A histidine, accompanied by a second histidine and several hydrophobic side chains, marks the site on our target, PTS sugar transporter subunit IIA from Eubacteriales. The binder is a helical miniprotein of 94 residues. Every structure and effect on binding here comes from computation, not experiment.

Target: MGAAILTYFVGFEDMEKKAESEESIKIEKGSIRITSPVEGEAIKLENVKDEVFSSEAMGKGVAVIPTTGEVLAPEDCTVSVIFPTKHAIGLTLDSGIELLIHIGMNTVDLNGEFFEQHVQAGMHVTKGTKIVSFDKEAIEKAGYDVTVPVVVSNSNLFKSIETISNGHVDENIEVICVEIK

Starting binder: MRRREERRRRLRPILFKLKIFRSYMRQVYFRYENGDLSEDEAYEKFDKVWDFFYSDPSIFEYLSDDPERQSDEFKSDIEFFQDLIEAVEEELEQ

The predicted pose of the binder on its target:
Amino acid sequence: MGAAILTYFVGFEDMEKKAESEESIKIEKGSIRITSPVEGEAIKLENVKDEVFSSEAMGKGVAVIPTTGEVLAPEDCTVSVIFPTKHAIGLTLDSGIELLIHIGMNTVDLNGEFFEQHVQAGMHVTKGTKIVSFDKEAIEKAGYDVTVPVVVSNSNLFKSIETISNGHVDENIEVICVEIK
Amino acid sequence: MRRREERRRRLRPILFKLKIFRSYMRQVYFRYENGDLSEDEAYEKFDKVWDFFYSDPSIFEYLSDDPERQSDEFKSDIEFFQDLIEAVEEELEQ
């Protein structure tokens, strides 16, 4: 018990550094704002035509109907996963937020065609780094929906998650606001 | 503390991947149940998910650490991923 408690106290000090609150909440409370990793039109996750995403089974978030074919790091982060077909990307933001970016619906079936990887899994990258590009027009011509869910895959760890799910978004527009417990 | 942080750093990407695999299994099952896929088409897509799973080096290492993490050929695919996700989540909670 003593050794485990001390270990938790050392880890706890790192968590305490993250406290921030606009409302002056006495308990450690902060918000982390995430800009869009994809340029396009934001829509509500509930309107995505895929029940796993629209039911929030993968987490809370937003979806973007892309106008470009690039996925950019929304902030400094570690690239935890790039799926072999390059259509699904897992980022661990320096804040501890886990972000899943899924390019299109059923696009695993393309087996990597029309996708290009620009970084390697395990790399730490800075905001704006191009992670994956995709040929939006070719994917659409192949019969696939290119809508991109952007979800916080560890949503249950946070107090609340708010989204901006309408209008045009890009790397300068905050689309997800995570409030820390 | 450093060993715990290193273990968490190794496990989080694995959990990410397992959740993705589970979601694809559910999507395939849903499409089959809705009549969008035949039984044979559904099995072909399940096999593709398994190919991604077994070809992943980090998952291979994780499974090799404990033989009981290996798939039982009589357990349903969704159940297997669900059980493995729960096991990784348990380790993360420690």
């Amino acid at each position: 018990m003593g050794a485990a408690i001390l270990t938790y106290f050392v880890g706890f000090e790192d968590m305490e550094k993250k406290a921030e609150s606009e409302e002056s909440i006495k308990i450690e409370k902060g918000s982390i704002r995430i800009t869009s990793p994809v340029e396009g039109e934001a829509i509500k996750l509930e309107n995505v035509k895929d029940e796993v995403f629209s039911s929030e089974a993968m987490g809370k978030g937003v979806a973007v109907i892309p106008t470009t074919g690039e996925v950019l790091a929304p902030e400094d982060c570690t690239v935890s996963v790039i799926f072999p077909t390059k259509h699904a990307i897992g980022l661990t933001l320096d804040s501890g937020i886990e972000l899943l970016i899924h390019i299109g619906m059923n696009t695993v079936d393309l087996n990597g065609e029309f996708f290009e990887q620009h970084v390697q899994a395990g790399m730490h990258v800075t905001k704006g780094t191009k992670i994956v590009s995709f040929d939006k027009e070719a994917i659409e011509k192949a019969g696939y929906d290119v809508t991109v869910p952007v979800v916080v895959s560890n949503s249950n760890l946070f107090k609340s998650i708010e989204t901006i799910s309408n209008g045009h978004v890009d790397e300068n527009i905050e689309v997800i606001c995570v409030e820390i417990k | 503390m450093r060993r715990r942080e290193e273990r968490r750093r190794r496990l989080r990407p694995i959990l990410f991947k397992l959740k993705i695999f589970r979601s694809y299994m559910r999507q395939v099952y849903f499409r089959y149940e809705n009549g969008d896929l035949s039984e044979d088409e559904a099995y072909e897509k399940f096999d593709k998910v398994w190919d991604f799973f077994y070809s992943d080096p980090s998952i291979f290492e994780y499974l090799s650490d404990d033989p009981e993490r290996q798939s039982d050929e009589f357990k349903s695919d969704i159940e297997f991923f669900q059980d493995l996700i729960e096991a990784v989540e348990e380790e993360l909670e420690q």

That histidine is the target's His102, and its companion is His87. The binder's first helix runs past both, while its second reaches the target's loop around Phe83. Each mutant is made from, and compared with, the best design so far, called the template.

What is your call on F16Y/K48Y: keep, cut or indifferent?

Result: Cut; predicted binding worsens. The binder's Phe16 normally lies against the target's Ser80, Val81, Gly90, Leu91, Glu98 and Leu99, while Lys48 only grazes the target. An added hydroxyl may suit that strand surface poorly, but the mutant has no reliable pose, and either substitution could be responsible.

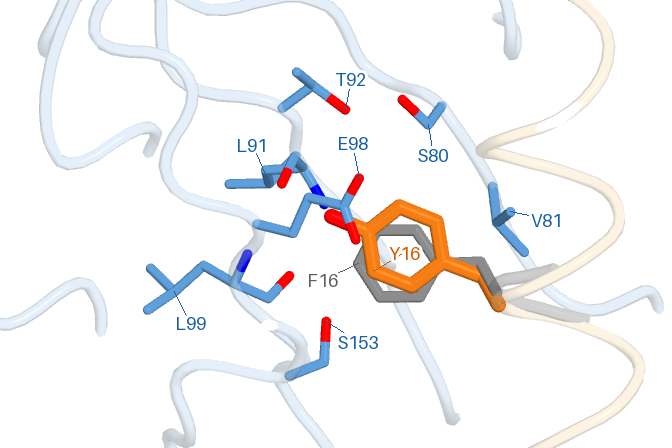
F16Y overlaid on the template's pose near target Val81, Leu91 and Leu99, with the old side chain gray, the new one orange and target residues blue. Each close-up shows one of several predicted models, with close polar atoms joined by dashes; the text counts only contacts that most of the models share.

Which should bind more tightly, K17S/K48Y or the template?

Result: The template, by prediction. The binder's Tyr48 gains contact with target Thr85 and a hydrogen bond to Asn111, but the short Ser17 nearly loses target Val81. The binder also shifts, and its Tyr24 leaves the target's Phe83 and His87. These losses seem to outweigh the new bond.

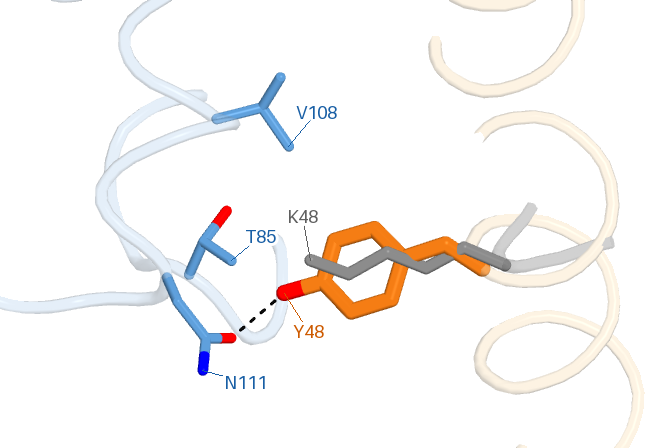
K48Y beside target Thr85, Val108 and Asn111.

With F16H/F21T, would the complex be more or less stable?

Result: Much less stable, as modelled, with no trustworthy pose. The binder's Phe16 covers the target's strands and its Phe21 meets target Phe83. Making both smaller and more polar probably sacrifices hydrophobic burial, though their shares cannot be separated.

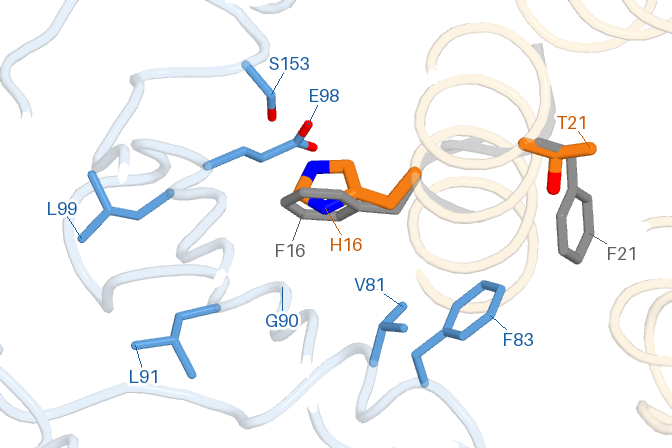
F16H/F21T overlaid on the template's pose near target Val81, Phe83 and Leu99.

Does I20L/Y24K strengthen the binder's hold?

Result: No, predicted binding is far weaker, and the pose is uncertain. In the template, Ile20 rests on target Phe83 and Leu100, and Tyr24 hydrogen-bonds to both target histidines. Lysine cannot accept a hydrogen bond, which may matter here, but leucine's different branching could also contribute.

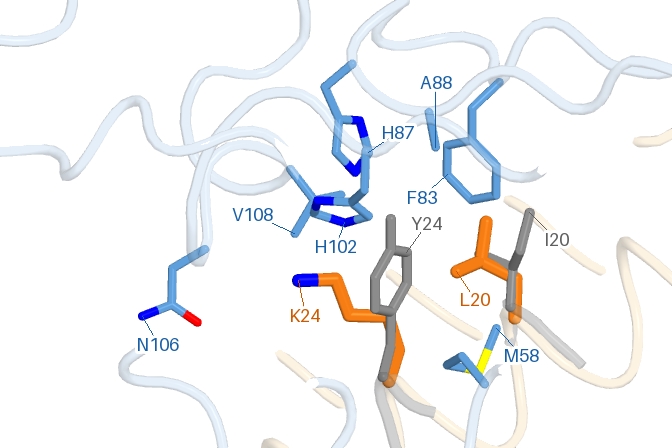
I20L/Y24K overlaid on the template's pose near target Phe83, His87 and His102.

Is F52V an improvement on the template?

Result: No, it is a predicted step backward. The binder's Phe52 spans the target's Phe83, Pro84, Thr85 and Val108. No dependable pose emerges with valine, which is presumably too small to cover that patch.

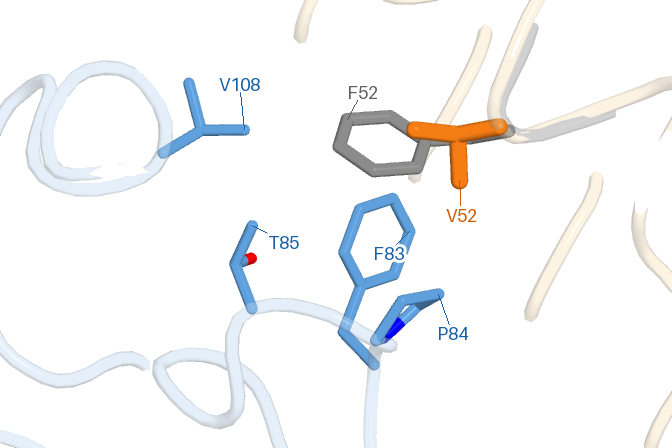
F52V overlaid on the template's pose near target Phe83, Pro84, Thr85 and Val108.

Keep, cut or indifferent: where would you put Y24D?

Result: Keep; predicted binding improves greatly, and this becomes the template. The binder's Asp24 retains the hydrogen bonds to target His87 and His102, and touches Val108 instead of Phe83. Elsewhere, binder Lys19 bonds to the backbone of target Ser153, Ile20 reaches target Ala88, and Arg26 meets target Val52. A compact carboxylate plausibly satisfies both histidines while letting the helix settle closer.

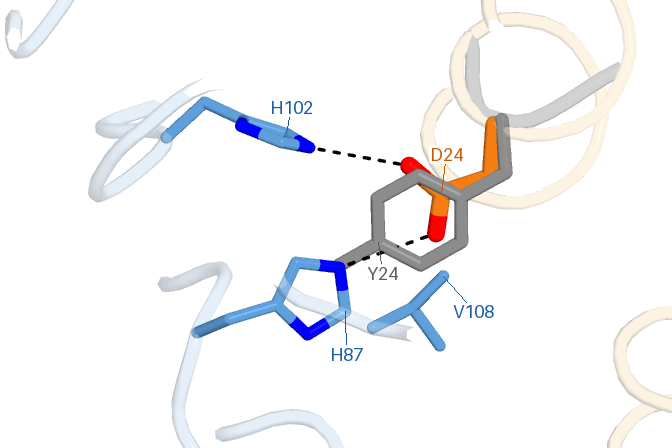
Y24D with target His87, His102 and Val108.

Compare F52H/D77N with the template: which binds more tightly?

Result: The template, by a wide computed margin. The binder's His52 keeps target Thr85 and bonds to Asn111, but gives up Phe83, Pro84 and Val108. At binder position 77, only faint contacts with target Thr7 and Tyr8 disappear. Lost hydrophobic cover is the likelier cause, in keeping with F52V.

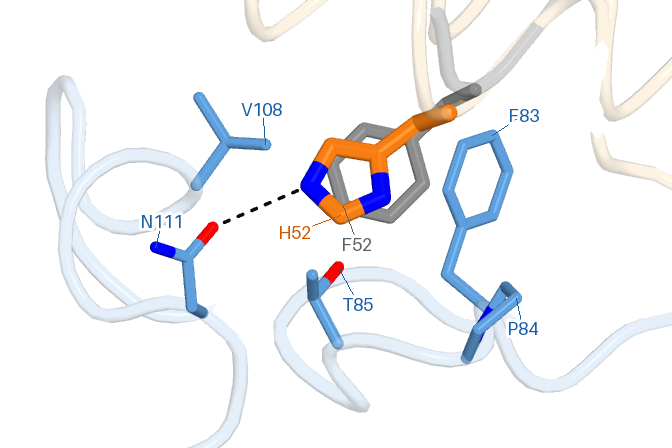
F52H among target Phe83, Pro84, Thr85 and Asn111.

Would Y32F make the complex more or less stable?

Result: About equally stable in the model, so the template stays. Without its hydroxyl, binder residue 32 loses steady contact with target Phe9, while a shift brings binder Gln27 against target Asn106. The Phe9 contact appears dispensable.

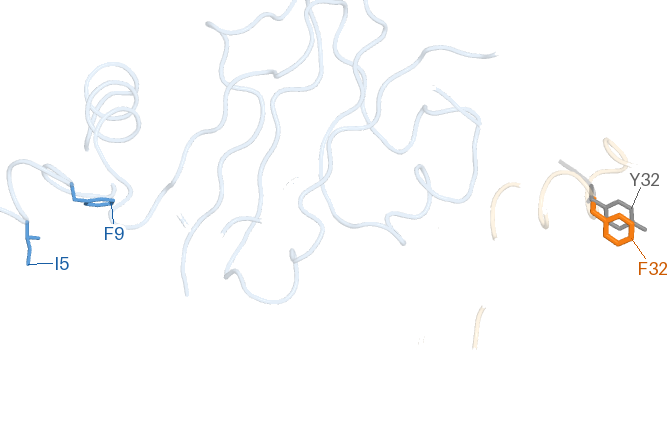
Y32F near target Ile5 and Phe9.

Does Q82D tighten the grip on the target?

Result: No, predicted binding stays roughly where it is, and so does our template. Gln82, on the binder's fourth helix, touches target Met15, whereas the shorter aspartate makes no lasting contact. The pose moves, but this contact too seems to matter little.

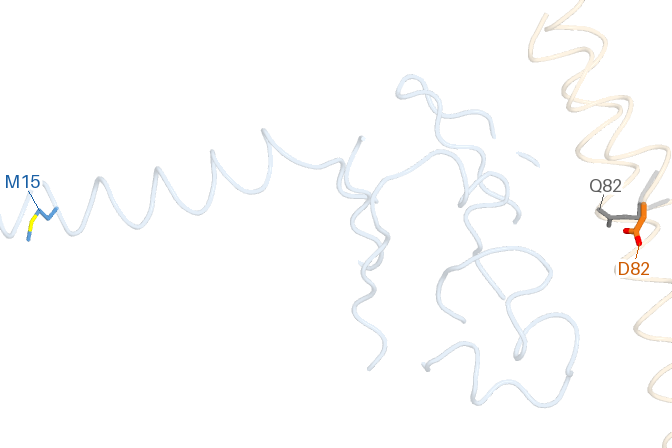
Q82D near target Met15.

Does R22K/N34R improve on the template?

Result: Yes, it is a predicted improvement, and both substitutions carry forward. The binder's Arg22 only brushes target Ala57 and Met58, and neither new side chain holds a steady contact. As the pose shifts, binder Lys19 meets target Met58 and Gln27 meets target Asn106. The benefit may be indirect; the contacts do not say which substitution supplies it.

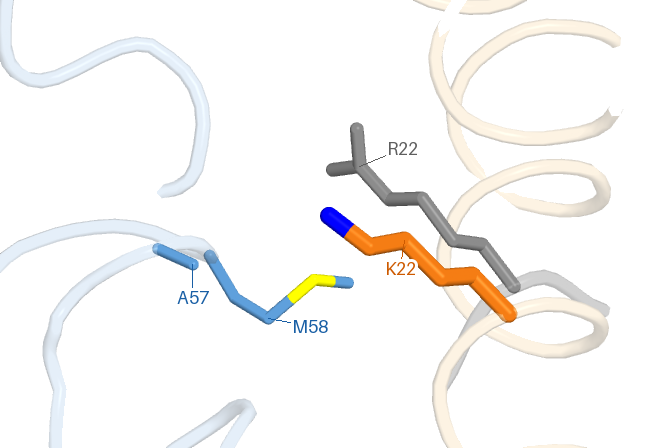
R22K near target Ala57 and Met58.

What is your verdict on D24E/F52I: keep, cut or indifferent?

Result: Cut; binding is expected to worsen. The binder's Glu24 still bonds to both target histidines, but Ile52 retains only target Phe83 and Pro84. The binder shifts, breaking the salt bridge from its Arg12 to target Glu98. The longer acid, the smaller hydrophobe or both could be at fault.

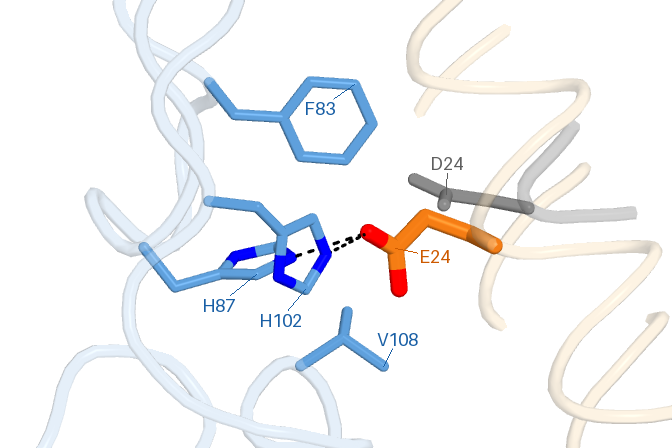
D24E with target Phe83, His87, His102 and Val108.

Between K45N and the template, which holds the target better?

Result: The template is predicted to. The binder's Lys45 forms a salt bridge with target Asp109, which the short, neutral asparagine scarcely reaches. Binder Arg31 also loses its hydrogen bond to target Asn106, and Ile20 leaves target Leu100. This position appears to need reach and positive charge.

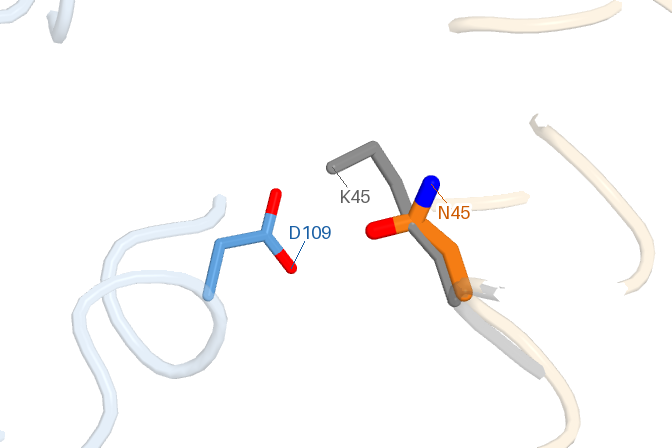
K45N beside target Asp109.

If D24S/R26H goes in, is the complex more or less stable?

Result: Less stable, the model says. The binder's His26 touches target Val52 just as arginine does, but Ser24 makes no steady contact, and the shifted Gln27 loses target Asn106. Losing both histidine bonds is the likely cost, although the serine is not tested alone.

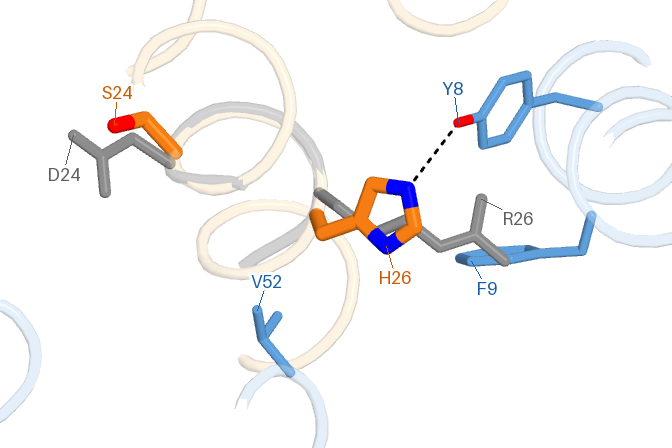
D24S/R26H, with target Tyr8, Phe9 and Val52 drawn.

Does F16Q strengthen binding?

Result: No, computed binding weakens. The binder's Gln16 hydrogen-bonds to target Ser80 and the Leu91 backbone, yet abandons Val81, Glu98, Leu99 and Leu100. The new bonds apparently cannot repay the loss of a broad nonpolar ring, which also fits the mutants carrying tyrosine or histidine here.

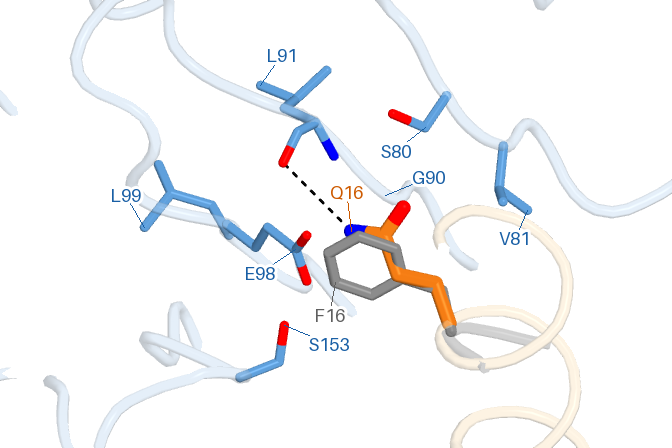
F16Q against target Ser80, Val81, Leu91 and Leu99.

Is S23L/D66L a better design than the template?

Result: Yes, predicted binding improves, and the pair enters the template. The binder's Ser23 only skims target Val52, Phe53 and His102, whereas leucine nestles against Phe53, Met58 and His102. Binder Phe52 does lose target Val108. Residue 66, in a binder loop, has no steady contact either way, so filling space at 23 is the likelier explanation, though it is not isolated.

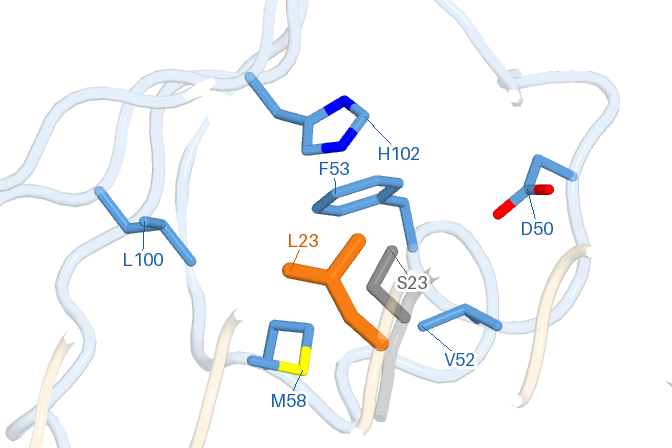
S23L among target Phe53, Met58 and His102.

How would you call F30H/V49G: keep, cut or indifferent?

Result: Indifferent; predicted binding is flat, and the template stands. The binder's His30 keeps target Glu51 but loses Val52, while position 49 makes no regular contact before or after. With a shift in pose, binder Asp24 gains packing against target His87, perhaps offsetting the loss.

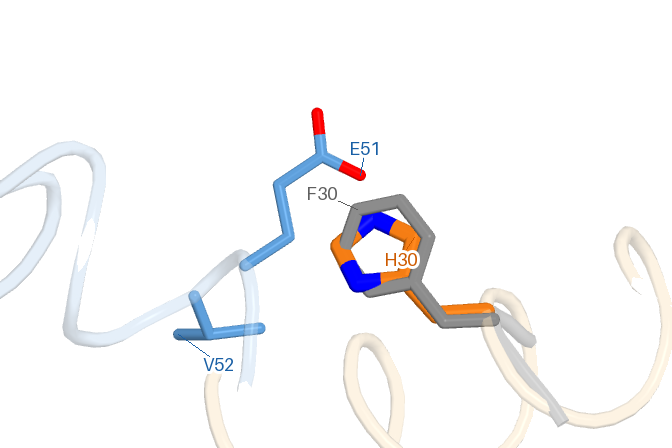
F30H beside target Glu51 and Val52.

The best design overall carries R22K/S23L/Y24D/N34R/D66L. It has a confidently modelled interface and is predicted to bind far better than the starting binder.

Final binder: MRRREERRRRLRPILFKLKIFKLDMRQVYFRYERGDLSEDEAYEKFDKVWDFFYSDPSIFEYLSDLPERQSDEFKSDIEFFQDLIEAVEEELEQ

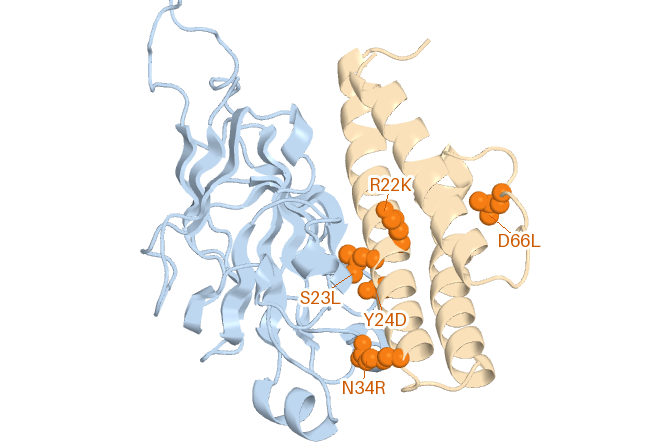
The final complex, with the target pale blue, the binder pale orange and the substituted side chains as orange spheres.

So what does this target want? The predictions favor aspartate at binder position 24, bonded to target His87 and His102, with hydrophobic side chains around it. They favor phenylalanine at 16 on the target's strands, phenylalanine at 52 on its Phe83 loop and, probably, leucine at 23 against its Phe53 and Met58. Binder Ile20 and Phe21 also cover target Phe83, though neither is tested alone.

On the polar side, the models favor a long, positive side chain at binder position 45 facing target Asp109, which binder Arg31 also engages, while Gln27 bonds to target Asp50 and Asn106. Binder positions 30, 32 and 82 look more tolerant. The predictions argue against shrinking the phenylalanines at 16 and 52, trading their packing for hydrogen bonds, or giving up the histidine bonds at 24 or the salt bridge at 45.